# Fitting a minibinder to the helices of FliT

The helical surface of flagellar protein FliT, here from an unclassified Clostridium, poses a mixed chemical problem. Greasy side chains lie next to charged and polar ones, so a binder has to cover the first kind without leaving the second short of water or hydrogen-bond partners.

The target sequence is: MTSLYEALKRFQDITKAIIHDLRGEEVDRLIDLLNERQQIIDAISNLKYSSMEFSLICEELCIMDLDKEATLLIKGNMNLVQNEIKKVQQAKNANYDYNSVFYKNIKLFDKQV

The starting design, a minibinder of 71 residues, is: DPEDFIKEFEEFAEGVNLALKALILIKKLVRDELSEEERKEIIKEIEEAIEKMRKINGGPKMADGFEKLLQ

Predicted complex (target, then binder):
């Protein structure tokens, strides 16, 4: 039985932790953090509150700004991974001696890269 | 409009979760030594996350980005 403020405060804390981990490339707890985040989203949908109360708390805790920051970090990480994949493909085309975990996993995922 | 804000929050927050899940799983494919069973399960989970992204408002563009990333 969690109040709306307590739920949104936990959401803020978890989202800040996700942002911290994305910046530091720490992945060990990210799955657990996103699962907890989803549980909070589900719990919020079951609470009773006014739309005004919801909006004021989200503004106070900068909830939407944090999710925008997380989205930008995800997009940046996608670009970094794309560059890693391209480097492996270029090494393959220029020199077939390249043998890494990175190359093996991508090759098995899609041969038409 | 306050009712639209709650719906916008829920869709946006779910979209971030799906995108984050797909990203984490792709990083595992890129960086981790995986058994064949682990790799197949991770690919299936990525495909499921992409499919769910397509069903939310604003999600198809992000889903396309992940699919292109893995081609």
């Amino acid at each position: 039985m969690t109040s709306l403020y307590e739920a949104l405060k936990r959401f803020q804390d978890i989202t800040k932790a996700i942002i911290h981990d994305l910046r530091g490339e720490e992945v060990d707890r990210l799955i657990d953090l996103l699962n907890e985040r989803q549980q909070i989203i589900d719990a919020i949908s079951n609470l009773k509150y006014s739309s005004m109360e919801f909006s004021l708390i989200c503004e106070e805790l900068c909830i939407m700004d944090l999710d925008k920051e997380a989205t930008l970090l995800i997009k940046g990480n996608m670009n970094l991974v794309q560059n890693e994949i391209k480097k492996v493909q270029q090494a393959k085309n220029a020199n077939y001696d390249y043998n890494s975990v990175f190359y093996k996993n991508i090759k098995l995922f899609d041969k038409q890269v | 409009d306050p009712e639209d804000f709650i719906k916008e929050f829920e869709e946006f927050a779910e979209g971030v979760n799906l995108a984050l899940k797909a990203l984490i799983l792709i990083k595992k494919l890129v960086r981790d030594e995986l058994s064949e069973e682990e790799r197949k399960e991770i690919i299936k989970e990525i495909e499921e996350a992409i499919e769910k992204m397509r069903k939310i408002n604003g999600g198809p563009k992000m889903a396309d980005g992940f699919e292109k990333l893995l081609q």

The binder's first helix runs along the site, with further contacts from its second and third helices. Each step makes one or two swaps in the working design, meaning the best one so far, and is judged against it. All structures and binding effects here are computed, and none has been tested by experiment.

## Along the first helix

Step 1 swaps F to D at position 5 and L to E at position 23. After these swaps, the binder is predicted to bind more loosely. Binder F5 rests against target F54, S55 and C58, whereas D5 only grazes the first two. Binder E23 keeps the leucine's contacts with target I74, N77 and M78, and takes over from binder K27 in hydrogen bonding to N77. Both swaps put a negative charge beside greasy side chains, and either could be responsible.

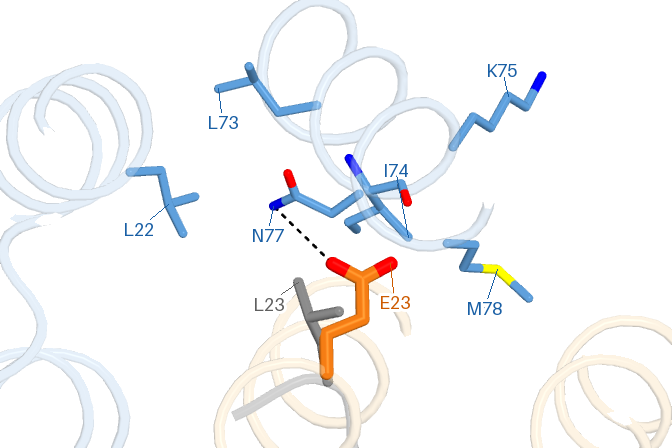
L to E at position 23 near target I74, N77 and M78, with the old side chain gray, the new one orange and target residues blue. Here and below, any dashes link polar atoms that lie close in one sampled model; a bond that most other predictions lack is treated as absent in the text.

Step 2 swaps A to I at position 13 and A to V at position 19. The modeling suggests that this severely impairs binding. Binder A13 sits against target F11 and I41, its backbone hydrogen bonded to target R37, while binder A19 meets target I74. The variant cannot be placed reliably on the target, perhaps because one or both sites lack room for a branched side chain.

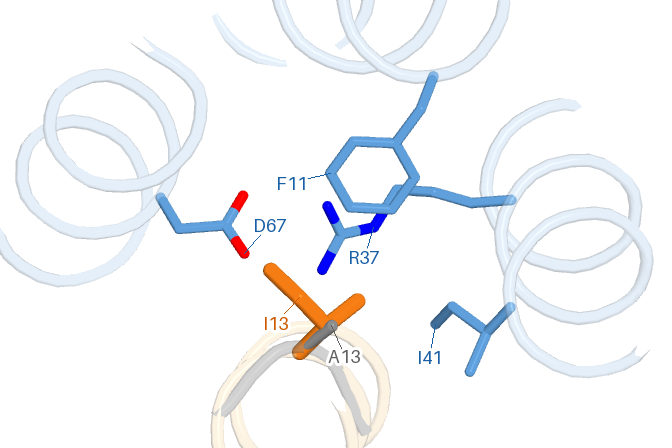
A to I at position 13, with the variant laid onto the earlier design's pose beside target F11, R37 and I41.

Step 3 swaps L to Y at position 29. One would expect this variant to bind about as tightly as the working design. Binder L29 touches target F109 and makes a backbone hydrogen bond to target N105, while the tyrosine finds no lasting partner. Those contacts appear dispensable, but the swap offers no advantage and is not kept.

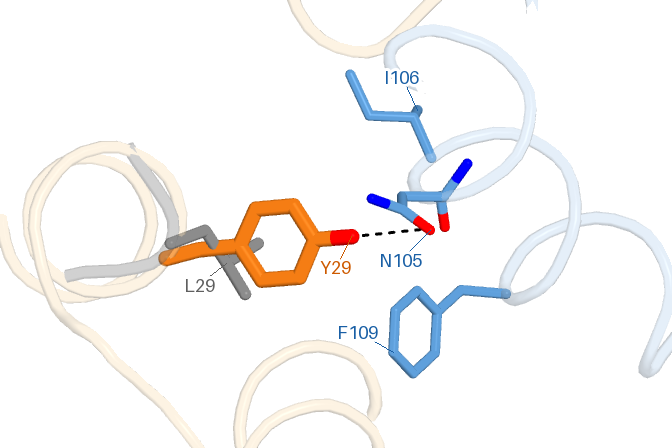
L to Y at position 29, with target N105, I106 and F109.

Step 4 swaps N to L at position 17 and K to L at position 27. What this produces is weaker predicted binding. Binder N17 hydrogen bonds to target R37, Q38 and the backbone of L34, and binder K27 to target N77. Leucine side chains cannot make such bonds: L17 simply leans on target L34, and L27 on target V27 and V81. Greasy contact seems a poor substitute at one or both positions.

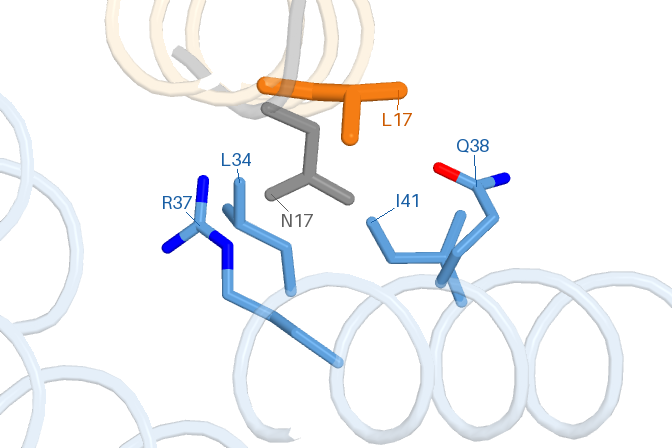
N to L at position 17, with target L34, R37 and Q38.

Step 5 swaps I to Y at position 26. After the swap, the binder is expected to hold the target more loosely. Either residue merely brushes target V81, so direct contacts do not explain the result. The effect may be indirect, since binder N17 loses its bond to the backbone of target L34 and binder L69 loses touch with target M78.

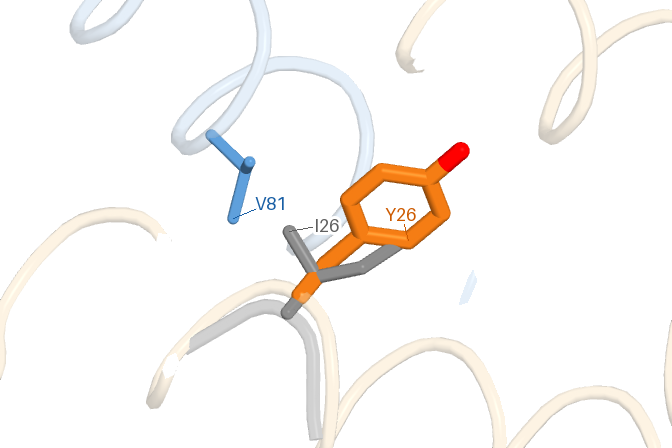
I to Y at position 26, beside target V81.

## The third helix and its tail

Step 6 swaps Q to H at position 71, which is predicted to make little difference to binding. Binder Q71 skims target D110, Q112 and V113, while the histidine settles against target F109. A contact at the tip of the chain may be too mobile to add much, and the glutamine stays.

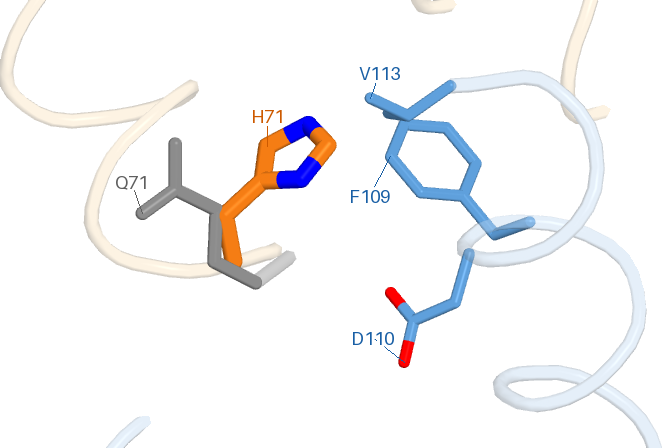
Q to H at position 71, with target F109, D110 and V113.

Step 7 swaps M to D at position 62. One would expect this variant to bind more weakly. Both side chains lie against target K75 and M78, but the aspartate forms no salt bridge with the lysine. Methionine probably suits the spot because it can cover both the target's methionine and the carbon stem of its lysine without burying a charge.

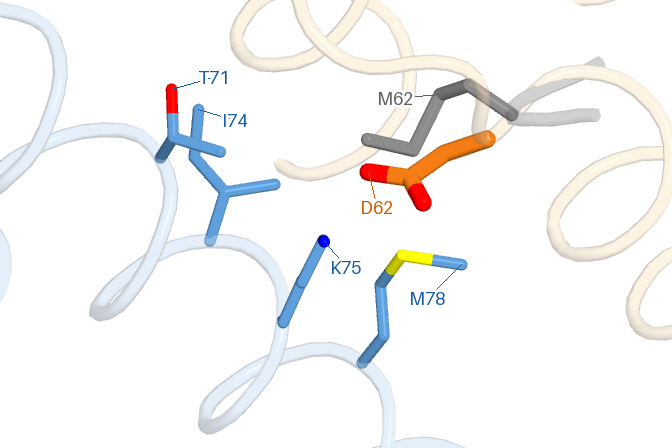
M to D at position 62, with target T71, I74, K75 and M78.

## The center of the first helix

Step 8 swaps V to A at position 16. The predicted result is weaker binding. Binder V16 fits against target R37 and D67, whereas alanine makes only glancing contact with target R37 and I74. Binder F12 also loses target M64, and binder L23 loses target I74. Valine's extra methyl groups appear to fill useful space and support the neighboring packing.

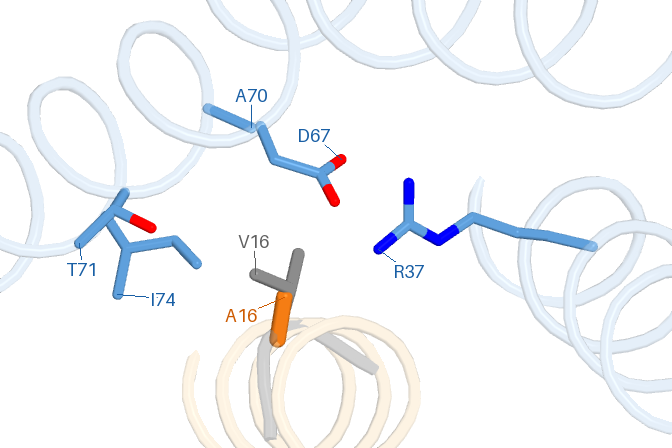
V to A at position 16, with target R37, D67 and I74.

Step 9 swaps L to E at position 20. After this swap, the binder is predicted to bind far more loosely. Binder L20 sits among target I18, L22, L34 and I74, an entirely hydrophobic set, and the glutamate variant has no dependable bound structure. A carboxylate here would presumably have to shed its water and get no polar partner in return.

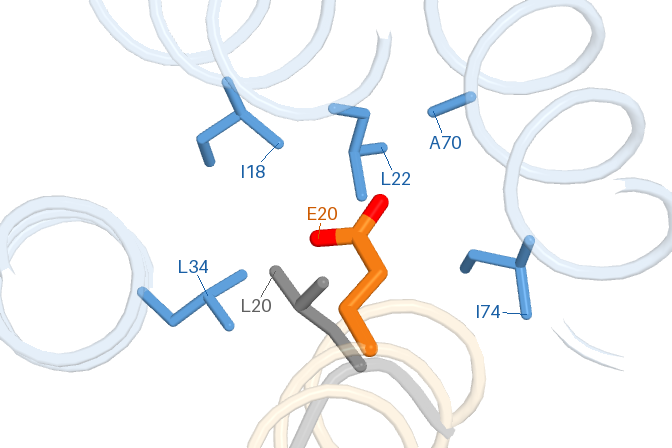
L to E at position 20, among target I18, L22, L34 and I74.

Step 10 swaps L to A at position 20, which is predicted to improve binding. Alanine keeps contact with target L34 and I74 but no longer reaches target I18 or L22, so the contacts alone do not explain the gain. One reading that also fits the glutamate is that this patch favors a nonpolar residue, but leucine crowds it. The A20 variant becomes the working design.

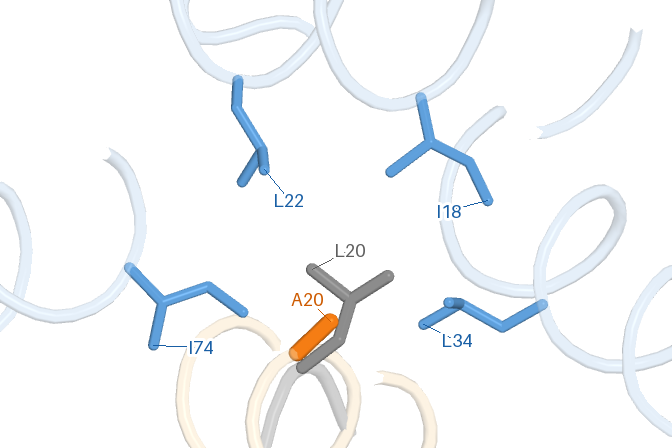
L to A at position 20, among target I18, L22, L34 and I74.

Step 11 swaps E to R at position 10 and F to L at position 12. One would expect this variant to bind more tightly than the working design. Binder E10 hydrogen bonds to target S45, which the arginine only brushes. Binder L12 retains the phenylalanine's contacts with target M64 and D67 but lets go of K68. Nearby, binder E14 comes against target I41, close to the like charge of target D42.

Leucine may fit more easily, or arginine may offset some of the local negative charge, but neither swap is tested alone. Both join A20 in the working design.

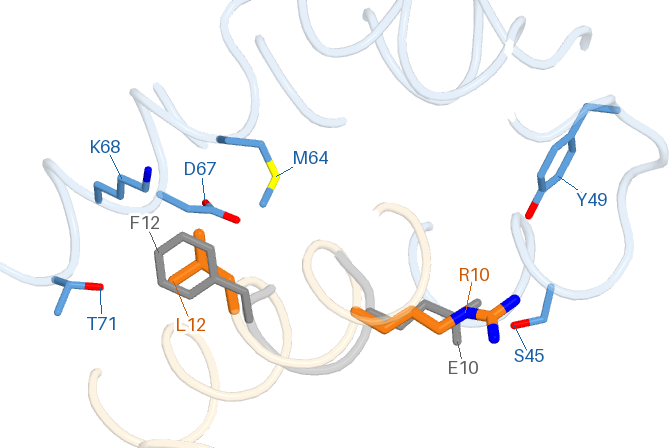
E to R at position 10 and F to L at position 12, with target S45, M64, D67 and K68.

## Around target I41 and M78

Step 12 swaps E to K at position 14 and F to A at position 66. What the pair produces is much weaker predicted binding. Lysine removes the like-charge pairing with target D42, but it gives up the contact with target I41 and finds no stable replacement. Binder A66 cannot reach target M78 as the phenylalanine does, and binder M62 loses target K75. Lost packing could outweigh any relief of repulsion, though each swap's share is unknown.

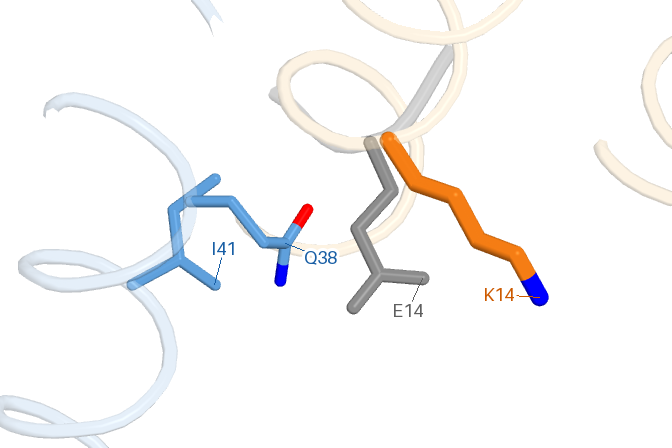
E to K at position 14, with target Q38 and I41.

Step 13 swaps E to R at position 14 and L to I at position 23. After these swaps, the binder is expected to bind more loosely. Like lysine, R14 has no steady partner. Binder I23 keeps target N77 and M78 but trades I74 for V81, and binder N17 loses its hydrogen bond to target Q38. A new salt bridge from binder K27 to target E25 apparently does not make up the difference.

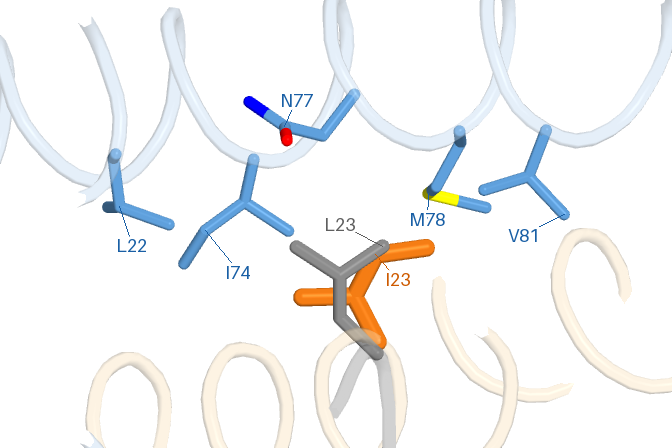
L to I at position 23, with target I74, N77, M78 and V81.

Step 14 swaps F to I at position 66 and L to M at position 69. This is predicted to impair binding. Binder I66 still meets target M78, and M69 adds target V81 and I85 to the leucine's partners, M78 and Q82. However, binder M62 loses its contact with M78. The new shapes may disturb how the third helix sits around that methionine, despite the wider reach.

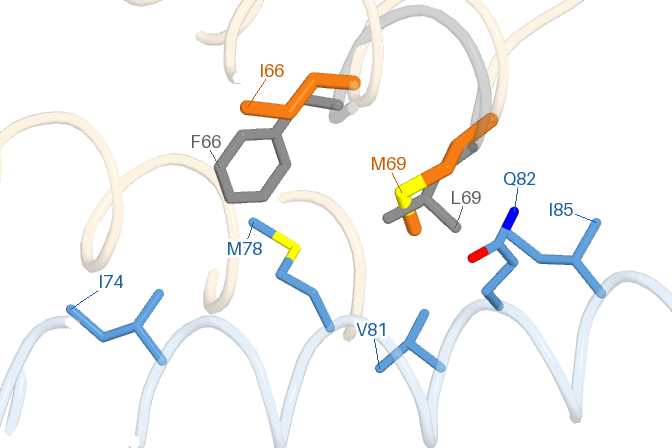
F to I at position 66 and L to M at position 69, with target M78, V81, Q82 and I85.

Step 15 swaps L to V at position 69. One would expect this variant to bind more weakly. Leucine spans target M78 and Q82, while the shorter valine reaches only Q82. As in the previous step, part of the packing around M78 disappears, which suggests that keeping this residue covered matters.

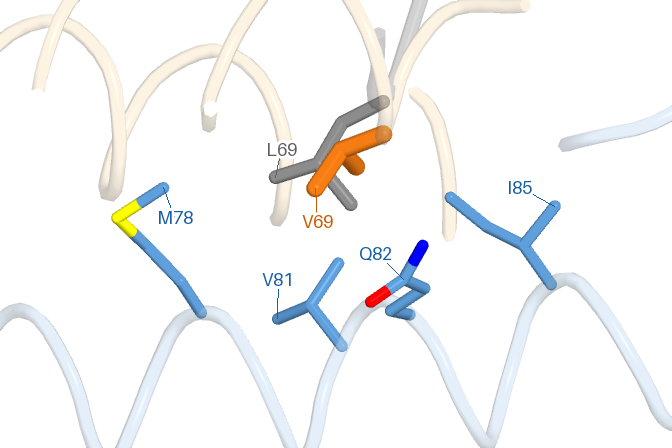
L to V at position 69, with target M78 and Q82.

Step 16 swaps L to I at position 29 and F to L at position 66. The predicted result is essentially unaltered binding. In the working design, binder L29 only grazes target N105, so little is lost when isoleucine makes no lasting contact. Binder L66 preserves the contact with target M78, suggesting that an aromatic ring is not essential there. Neither swap is carried forward.

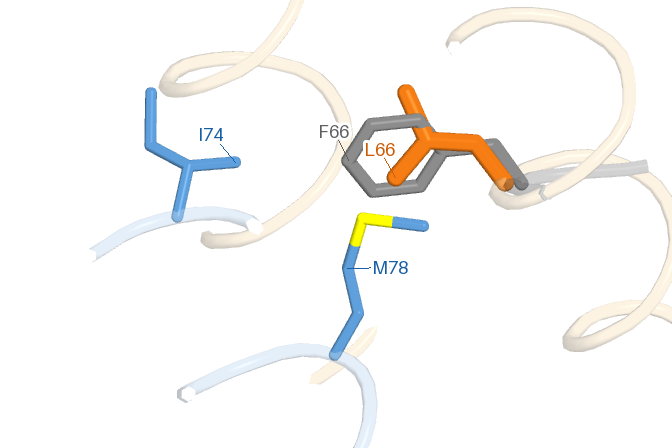
F to L at position 66, with target I74 and M78.

Step 17 swaps L to K at position 23 and K to N at position 27. After these swaps, the binder is predicted to bind far more loosely. Binder K23 keeps target N77 but loses the hydrophobic I74 and M78. The shorter N27 drops the hydrogen bond to target N77 and scarcely reaches V81. Binder N17 also loses its bond to the backbone of target L34, and binder M62 comes off target M78, so the pair seems to unsettle a broad stretch of the interface.

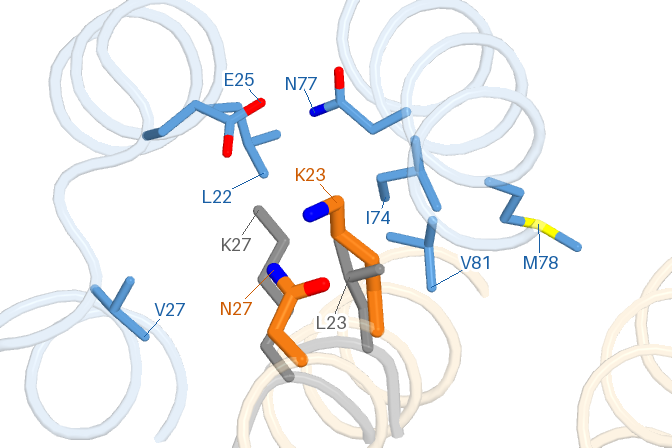
L to K at position 23 and K to N at position 27, with target I74, N77, M78 and V81.

## What FliT wants from a binder

The best design overall comes from step 11. It carries L to A at position 20, E to R at position 10 and F to L at position 12, and is predicted to bind more tightly than the start, with a confidently modeled interface.

Its sequence is: DPEDFIKEFRELAEGVNLAAKALILIKKLVRDELSEEERKEIIKEIEEAIEKMRKINGGPKMADGFEKLLQ

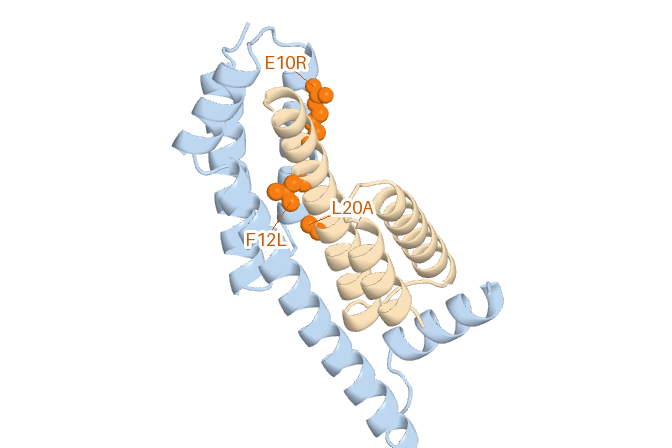
The whole final complex, with the target pale blue, the binder pale orange and the side chains that differ from the start as orange spheres.

The predictions favor a first helix with a mostly nonpolar face of carefully graded size. Binder F5, I6 and F9 cover the patch around target F54, followed by L12, which is favored together with R10. The center suits small residues: alanine at position 20, alanines at 13 and 19 (tested only as a pair), and the somewhat larger valine at 16. Polar residues belong where they have partners, with binder N17 facing target R37 and Q38, binder K27 facing target N77, and binder R31 bridging to target E25 and E84.

Around target M78, the predictions favor a hydrophobic cover of binder L23, M62, L69 and either phenylalanine or leucine at position 66. Positions 29 and 71 tolerate the swaps tried. The changes to avoid are acidic residues at 20 or 62, tyrosine at 26, and shorter side chains at 16 or 69. Paired swaps also argue, less directly, against charge at 5 or 23, added bulk at 13 and 19, positive charge at 14, alanine at 66, and giving up the hydrogen bonds at 17 and 27.